Side-chain swaps in an antibody Fv against an EthD domain protein

A helical methionine, with alanines close by and charged residues around them, was the most distinctive feature of the site. The target was an EthD domain-containing protein from Chloroflexota, possibly a single domain of it, and the binder was an antibody Fv. All structures and binding effects described here were computed, and none was measured.

Target sequence: MIKTIALAHRKPGLTREEYSKYWLETHAPLAARLIPYVKRYVQNHFVEVPGMEYEGDGIVEMWYDDIQSWQKSRDVVMSNKELAMDAANFVKMKAGNFWVVEEHVILDKMNKK

Starting Fv: VH: QVQLQESGPGLVKPSETLSLTCTVSGFSISDYLLHWVRQAPGKGLEWLGVILGGRDANYNTPFTSRLTISVDTSKNQFSLKLSSVTAADTAVYYCARSILGFFDHWGQGTLVTVSS VL: EIVLTQSPDFQSVTPKEKVTITCRASQSVITLLHWYQQKPDQSPKLLIKHASTPLSGIPSRFSGSGSGTDFTLTINSLEAEDAATYYCQQYMRGVATFGQGTKLEIK

A model of the two together, with the target as the first chain:
């Protein structure tokens, strides 16, 4: 199981609320339909906490079976103009960061109910 | 200050190619969706197409065979070419920028007349 | 293609009256429906974004509402300067469309 993590920055001139709303309501259904080989897709919308300053504006997480599945997905996504054009509506281009990771769950009490 | 300005010939002969340029300032064209919209005299607004930073373009269906939108990042300009024009292509042509699905800045518009 | 149909096409109105303009989409646009004002010989001016959010500097008499396929622009107390043509617009899946426009004139 391979996981990707992307940090994104909002397009200049947007509030974080505008960014988050577009991301969840408009971009998310499109991405969920068009991104192949993804086993789990999670958007992390930043929560305002007094005294906290965040880098960027949101974090997306995606899970794949293996690196080959991610590479196939990446190649499809990078050539998909509908996705690229929709991202340009709300994401600052040429900004952010991206990681491919191996997830190690050390503790999981979330689903013991 | 975000600004867009259309330029090009105001008169084009039938069957020729209409060519317009939009010069932008206050932002990099490679970072935004850039559109052409037109309005025939006394008519409504008609969206022609969009381009993203010189990558791919989407064109309104009636124009897919005649319309090309292109980018010159070194001049901070993007352009419209509409081939095989007729009198029905007489319109005010606007360039515009979008974010979040709406057009936040428009050019002043330029009238192009297709006539012999 | 998502078709936007405005109503009415034209309305002659008295100052201080409430004016309602509707826009119906052929498919759901969620809340991604925007309103523009255009005066003669001018570029369109964005009034309302995302169905109901006025831009900064827009008079409070302008408001928008709706979601899905049915949207409304309201001018609560019309002023003479509001005589213009009004357009709704959507942009989904890389394609924008405009409504046919609603022209308001002062009686």
């Amino acid at each position: 199981m391979i996981k990707t993590i992307a940090l994104a920055h909002r397009k200049p001139g947007l509030t974080r609320e505008e960014y988050s709303k577009y991301w969840l309501e408009t971009h998310a259904p499109l991405a969920a339909r068009l991104i192949p080989y993804v086993k789990r897709y999670v958007q992390n919308h930043f929560v305002e906490v007094p005294g906290m300053e965040y880098e960027g504006d949101g974090i997306v997480e995606m899970w794949y079976d293996d690196i080959q599945s991610w590479q196939k997905s990446r190649d499809v996504v990078m050539s998909n103009k509908e996705l690229a054009m929709d991202a340009a509506n709300f994401v600052k281009m040429k900004a952010g960061n991206f990681w491919v990771v191996e997830e190690h769950v050390i503790l999981d009490k979330m689903n013991k109910k | 200050q975000v600004q867009l300005q259309e330029s090009g010939p105001g008169l084009v002969k039938p069957s020729e190619t209409l060519s317009l340029t939009c010069t932008v300032s206050g932002f990099s064209i490679s970072d935004y969706l850039l559109h052409w919209v037109r309005q025939a005299p006394g008519k409504g607004l008609e969206w022609l197409g969009v381009i993203l930073g010189g990558r791919d373009a989407n064109y309104n269906t009636p124009f897919t065979s005649r319309l090309t939108i292109s980018v010159d990042t070194s001049k901070n300009q993007f352009s419209l070419k509409l081939s095989s024009v007729t009198a029905a292509d007489t319109a005010v042509y606007y360039c515009a920028r979008s974010i979040l699905g709406f057009f936040d800045h428009w050019g002043q518009g330029t009238l192009v007349t297709v006539s012999s | 293609e998502i078709v936007l149909t405005q109503s009415p096409d034209f309305q002659s109105v008295t100052p201080k009256e409430k004016v309602t303009i509707t826009c119906r989409a052929s498919q759901s646009v969620i809340t991604l429906l925007h309103w523009y004002q255009q005066k003669p010989d001018q570029s369109p001016k964005l009034l309302i974004k995302h169905a109901s959010t006025p831009l900064s500097g827009i008079p409070s008499r302008f408001s928008g509402s709706g979601s899905g396929t049915d949207f409304t622009l309201t001018i609560n107390s019309l002023e003479a300067e509001d005589a213009a043509t009004y357009y709704c617009q959507q942009y989904m899946r890389g394609v924008a469309t405009f409504g046919q426009g609603t022209k308001l004139e002062i009686k």

Binder residues carry H: for the heavy chain or L: for the light chain, and target residues have no prefix. Numbering runs sequentially along each chain and follows no antibody scheme.

In the starting model, the methionine, M85, lay against H:L33, H:V50, H:L52 and H:N58. In CDR-H3, H:L100 rested on L14, E18 and Y22, while its backbone and that of H:G101 hydrogen-bonded to N89. CDR-H1 met K11, CDR-H2 met K81, and the framework residue L:K49 formed a salt bridge with E18. Each mutant was built from the best design so far, the incumbent, and compared with it.

H:Y32L/H:L33E, in CDR-H1, was predicted to be very harmful. In the incumbent, H:Y32 leaned on K11 and H:L33 covered M85 and A88. The mutant could not be placed reliably on the target, leaving no new contacts to inspect. Burying a carboxylate against that nonpolar patch was a plausible cause, though the loss of the tyrosine ring may also have mattered.

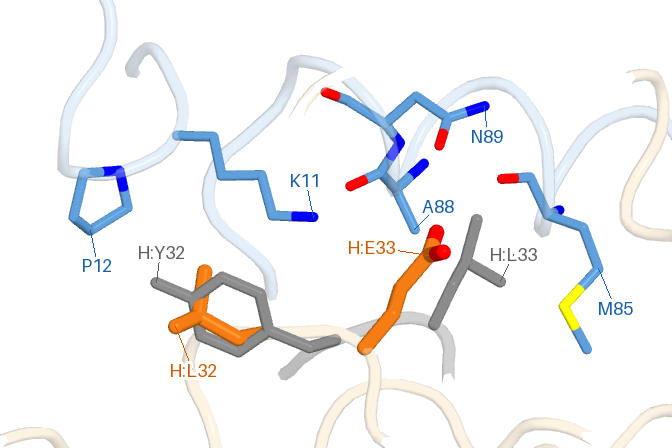
H:Y32L/H:L33E near K11, M85 and A88, with old side chains in gray, new ones in orange and target residues in blue. The close-ups each come from a single predicted structure, whose polar contacts are dashed; the text follows the consensus of the predictions, so the two can differ.

H:D31M/H:L52F came out harmful in the prediction. At H:31 in CDR-H1, methionine kept the backbone hydrogen bond to K11 and added contact with M93 and K94. At H:52 in CDR-H2, phenylalanine touched A84, M85 and A88 as leucine had, and also reached M93. Nearby, H:D56 replaced H:N58 against M85. The larger side chains may have disturbed the fit around that methionine, but the contacts gave no clear explanation.

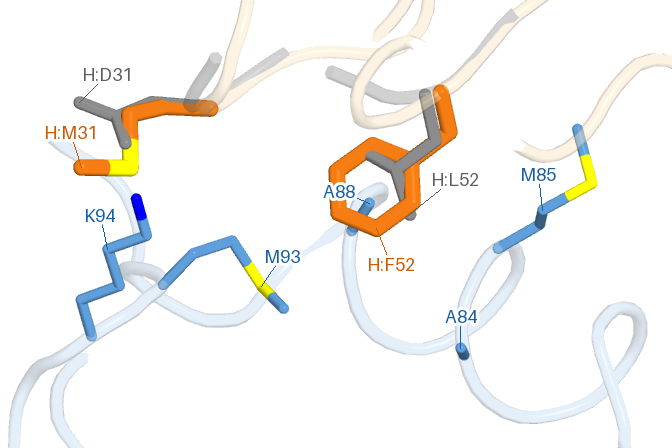
H:D31M/H:L52F beside target residues A84, M85, A88, M93 and K94.

L:I30R, in CDR-L1, was predicted to be helpful. Isoleucine had only grazed E25, whereas arginine hydrogen-bonded to its backbone. A long, positively charged hydrogen-bond donor probably suited this acidic spot on the helix better than a branched hydrocarbon. The mutant became the incumbent.

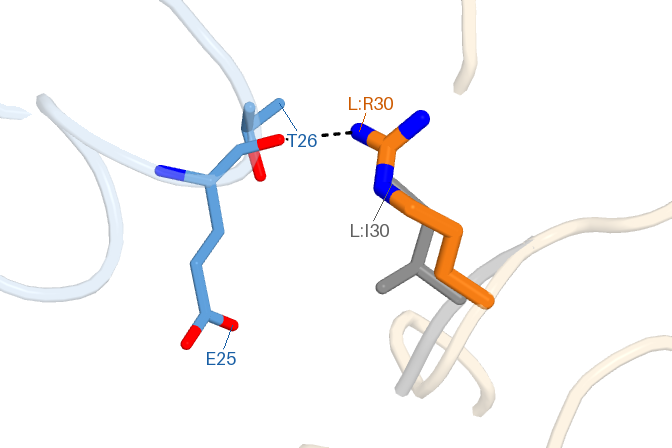
L:I30R with target residues E25 and T26.

For H:S98E, in CDR-H3, the predicted effect was severely harmful. Serine had only brushed N89. Glutamate formed a hydrogen bond to it, but the bond between the H:G101 backbone and N89 disappeared. The longer, charged side chain may have competed with the loop's own backbone for the asparagine, while also paying to shed its water.

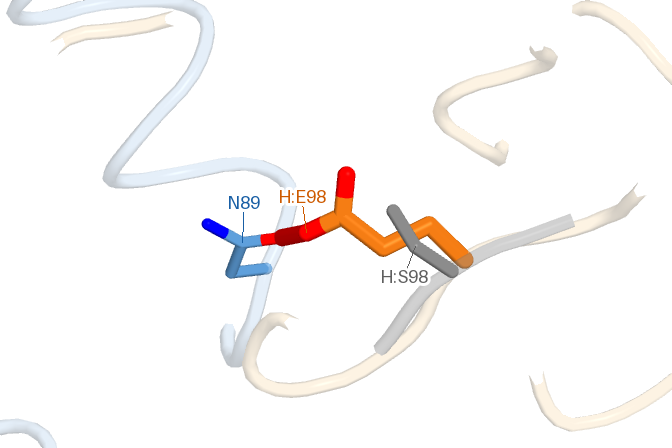
H:S98E next to target residue N89.

H:S30W/L:L32Y was predicted to be harmful. In CDR-H1, the serine's hydrogen bond to K94 gave way to a tryptophan lying against that lysine. In CDR-L1, the leucine's packing against T26 was replaced by tyrosine hydrogen bonds to E25 and T26. Either ring could have been too bulky for its place, and the paired swaps left the blame unassigned.

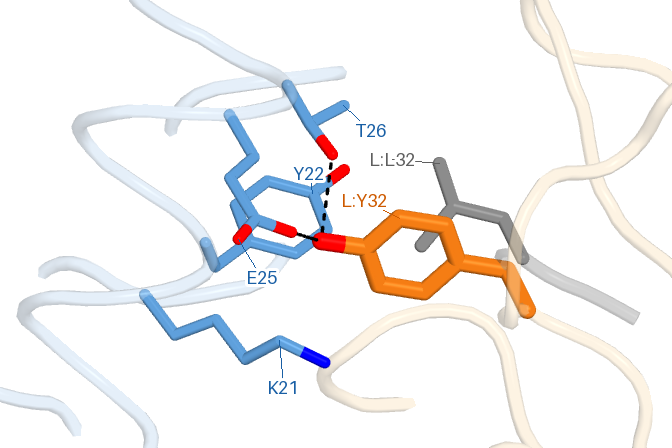
L:L32Y among target residues K21, Y22, E25 and T26.

The prediction for H:L100R marked it as very harmful. This CDR-H3 leucine had nestled among L14, E18 and Y22, with its backbone bonded to the backbone of N89. With arginine, no trustworthy binding arrangement emerged. Although E18 offered an opposite charge, the spot probably acted as a nonpolar seat, poorly suited to a guanidinium group.

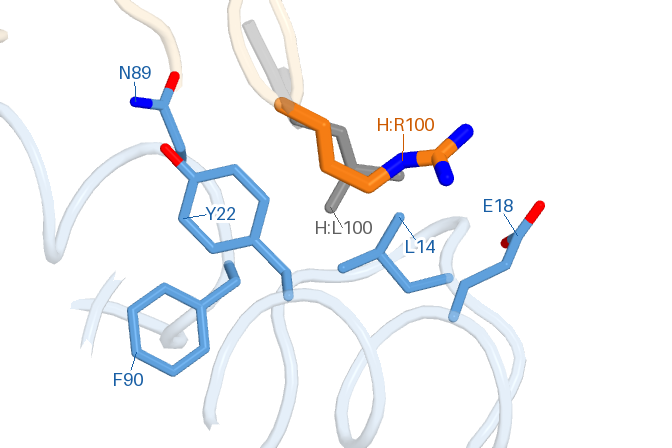
H:L100R with target residues L14, E18, Y22, N89 and F90.

H:A57S/L:R93N was predicted to be harmless but brought no gain. H:57 in CDR-H2 bonded to K81 through its backbone, which serine did just as alanine had. In CDR-L3, arginine had lain against E82 but also near the like-charged R33, while asparagine only skimmed those residues and the target's L30. Lost packing and relieved repulsion may have cancelled out. The incumbent stayed.

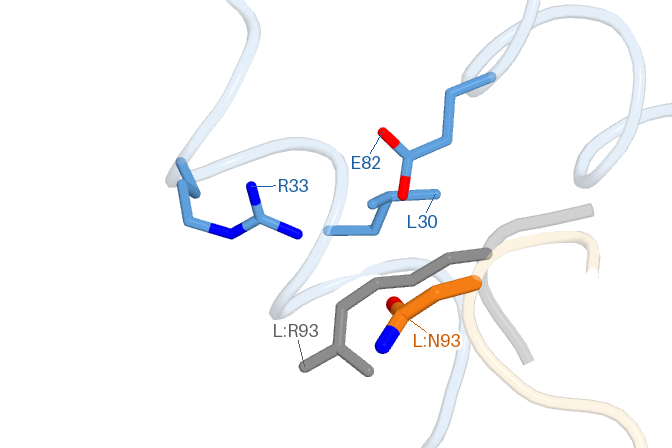
L:R93N near the target's L30, R33 and E82.

With H:I99T/L:L32S, the computed effect was harmful. Threonine at H:99 in CDR-H3 still touched L14, but serine at L:32 lost the leucine's contact with T26. A salt bridge appeared elsewhere, between L:R93 and E82. Both swaps replaced a hydrophobic side chain with a smaller polar one, so reduced nonpolar burial was a likely cost, at one position or both.

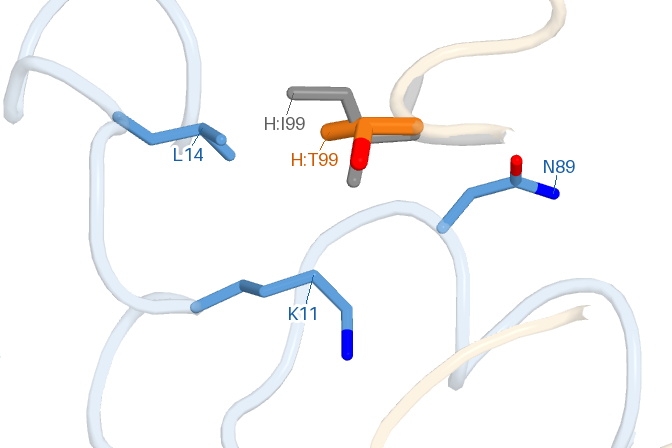
H:I99T beside target residues K11, L14 and N89.

H:Y32D/H:S98H was predicted to be strongly harmful. Aspartate turned the tyrosine's packing against K11 into a salt bridge, and histidine hydrogen-bonded to N89, which serine had scarcely reached. These attractive-looking contacts did not explain the result. Each position had now been changed in two very poor mutants, which suggested that the ring at H:32, the small size of H:98, or both were worth more than added polar bonds.

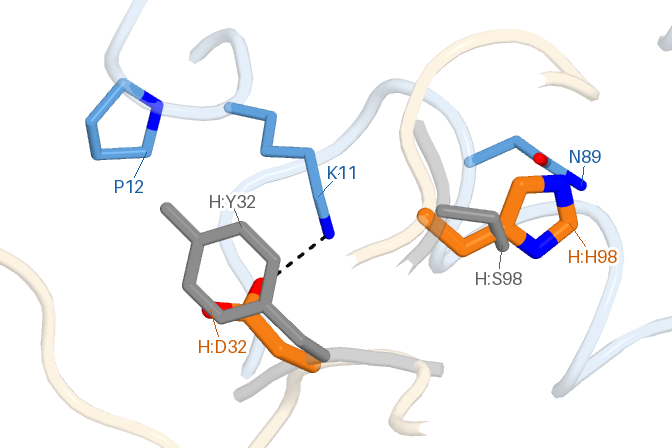
H:Y32D/H:S98H with target residues K11, P12 and N89.

H:G101L/L:G94N registered as helpful in the prediction. Leucine at H:101 in CDR-H3 kept the backbone hydrogen bond to N89 and laid a side chain against Y22 and N89. Asparagine at L:94 in CDR-L3 reached M85, where glycine had made no lasting contact. L:L32 lost touch with T26. The new side chains probably filled vacant space without breaking the backbone bond, although neither was tested alone. Both swaps were carried forward with L:I30R.

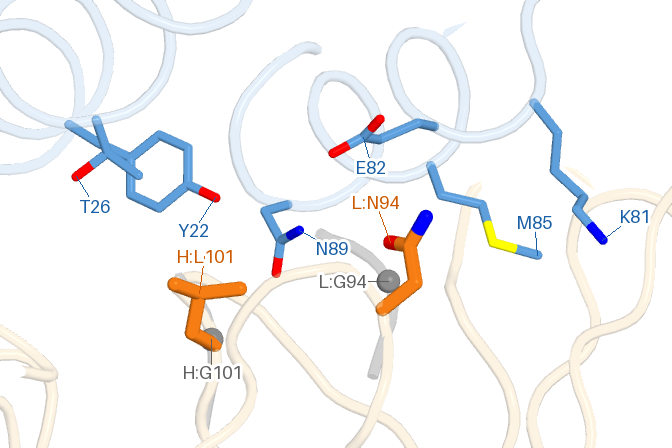
H:G101L/L:G94N among target residues Y22, T26, E82, M85 and N89.

H:L33G/H:I99D was predicted to be severely harmful. H:L33 had covered M85 and A88, while H:I99 in this incumbent made only glancing contact with K11, L14 and N89. The mutant gave no dependable model of the complex. Glycine presumably uncovered the nonpolar patch and loosened CDR-H1, and aspartate may have been unwelcome beside L14.

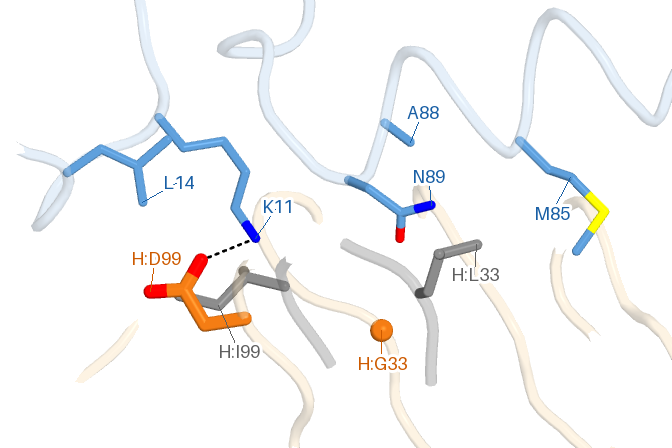
H:L33G/H:I99D with target residues K11, L14, M85, A88 and N89.

For H:D56F/L:T31D, the predicted effect was helpful. Aspartate at H:56 in CDR-H2 had touched only K81, whereas phenylalanine spread across S79, N80, K81 and A84. In CDR-L1, threonine had lacked a stable partner, and the new aspartate formed a salt bridge with K21, though it also sat near the like-charged E25. L:R30 gained packing and a salt bridge with E25, perhaps offsetting that repulsion. The benefit could have come from the ring's wider coverage, the charge pairing or both. This mutant became the incumbent.

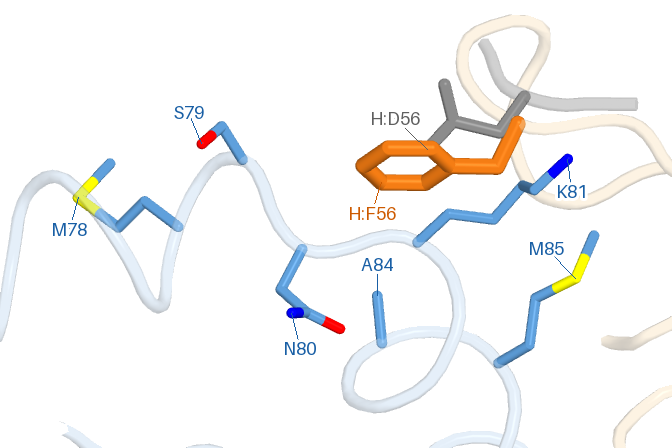
H:D56F beside target residues S79, N80, K81 and A84.

H:I99V was predicted to be harmless, leaving the design about level with the incumbent. Isoleucine had by then settled against K11, and valine touched L14 instead. The position seemed to accept a slightly shorter side chain that stayed branched and nonpolar. The swap was not kept.

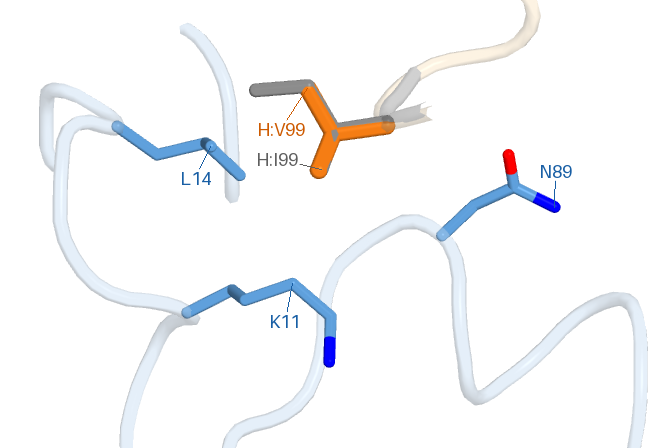
H:I99V with target residues K11, L14 and N89.

H:I99V/L:L55V was neutral in the prediction. Here valine at H:99 kept the isoleucine's contact with K11 and also met L14. L:55 in CDR-L2 had no persistent contact with the target as either leucine or valine, which probably explained why trimming it mattered so little. The incumbent was unchanged.

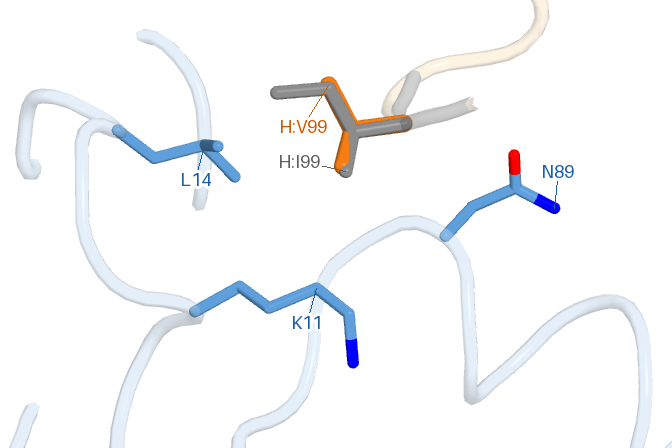
H:I99V from the paired mutant, near target residues K11, L14 and N89.

On its own, L:R93N was predicted to be harmless, with no real change either way. The arginine no longer engaged the target steadily in this incumbent, and neither did asparagine. There was apparently little to lose or gain, and arginine remained.

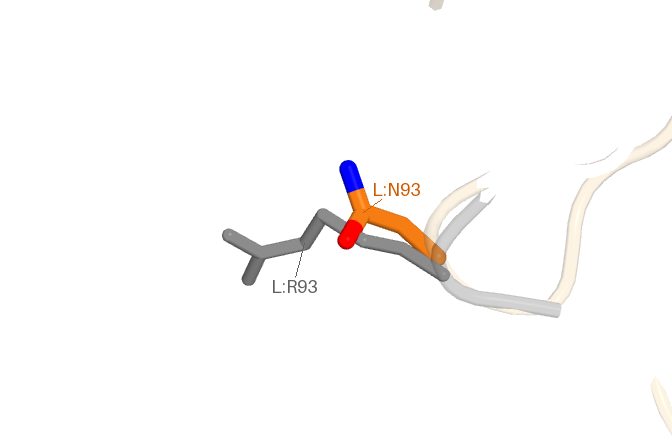
L:R93N, with no target residue near enough to be drawn.

H:A57S alone likewise came out harmless in the prediction and was not adopted. The hydrogen bond to K81 survived, as expected for a bond made by the backbone, and the added hydroxyl found no new target partner.

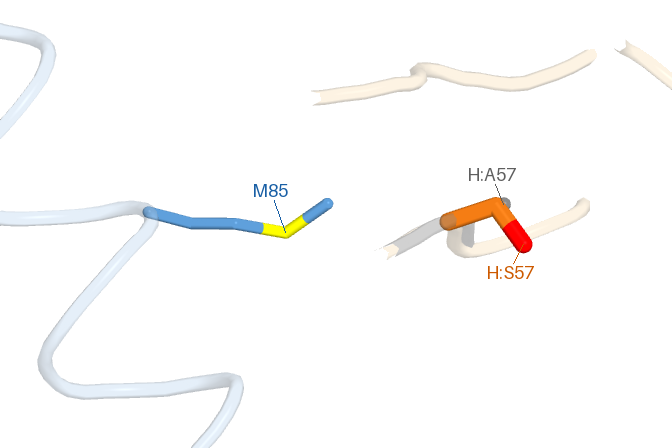
H:A57S with target residue M85.

The best design overall was the incumbent carrying H:D56F/H:G101L/L:I30R/L:T31D/L:G94N. It was predicted to be far better than the starting Fv, and its interface was modelled with confidence.

Final Fv: VH: QVQLQESGPGLVKPSETLSLTCTVSGFSISDYLLHWVRQAPGKGLEWLGVILGGRFANYNTPFTSRLTISVDTSKNQFSLKLSSVTAADTAVYYCARSILLFFDHWGQGTLVTVSS VL: EIVLTQSPDFQSVTPKEKVTITCRASQSVRDLLHWYQQKPDQSPKLLIKHASTPLSGIPSRFSGSGSGTDFTLTINSLEAEDAATYYCQQYMRNVATFGQGTKLEIK

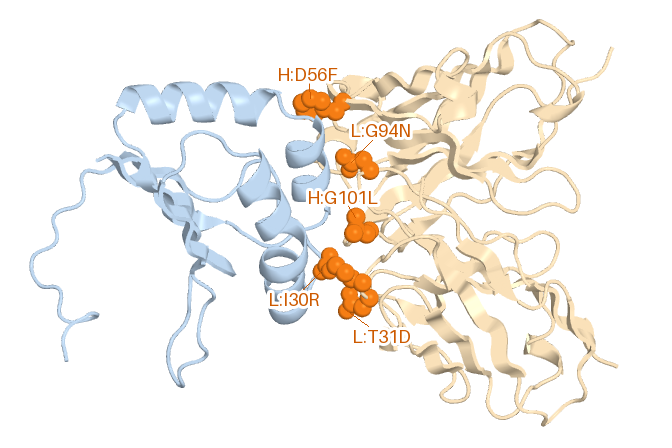
The final complex, with the target in pale blue, the binder in pale orange and side chains that differ from the start as orange spheres.

The predictions favored nonpolar cover over two parts of this target. The helix bearing A84, M85 and A88 took aliphatic side chains at H:33, H:50 and H:52. The surface around L14 and Y22 took leucines at H:100 and H:101, whose backbones hydrogen-bonded to N89. Beside these, the favored design kept a small serine at H:98, a tyrosine at H:32 against K11, and a branched nonpolar residue at H:99, where isoleucine and valine served about equally.

Toward the rim, the predictions favored arginine at L:30 facing E25, with the salt bridge from L:K49 to E18 retained. An acid at L:31 facing K21, an aromatic ring at H:56 over S79 to A84, and asparagine at L:94 against M85 completed the design. Like H:L101, these arrived in paired swaps, so their separate worth remained unknown. H:57, L:55 and L:93 tolerated the swaps tried.

The changes to avoid, by these predictions, were charge at the nonpolar positions, most clearly H:100, and a larger side chain at H:98. Mutants that removed H:L33 or H:Y32 also fared very badly, and those that enlarged H:52 or replaced L:L32 lost ground, though always alongside another swap. New hydrogen bonds and salt bridges appeared in several harmful mutants, so an added contact was most promising when the central packing and the backbone bonds to N89 stayed intact.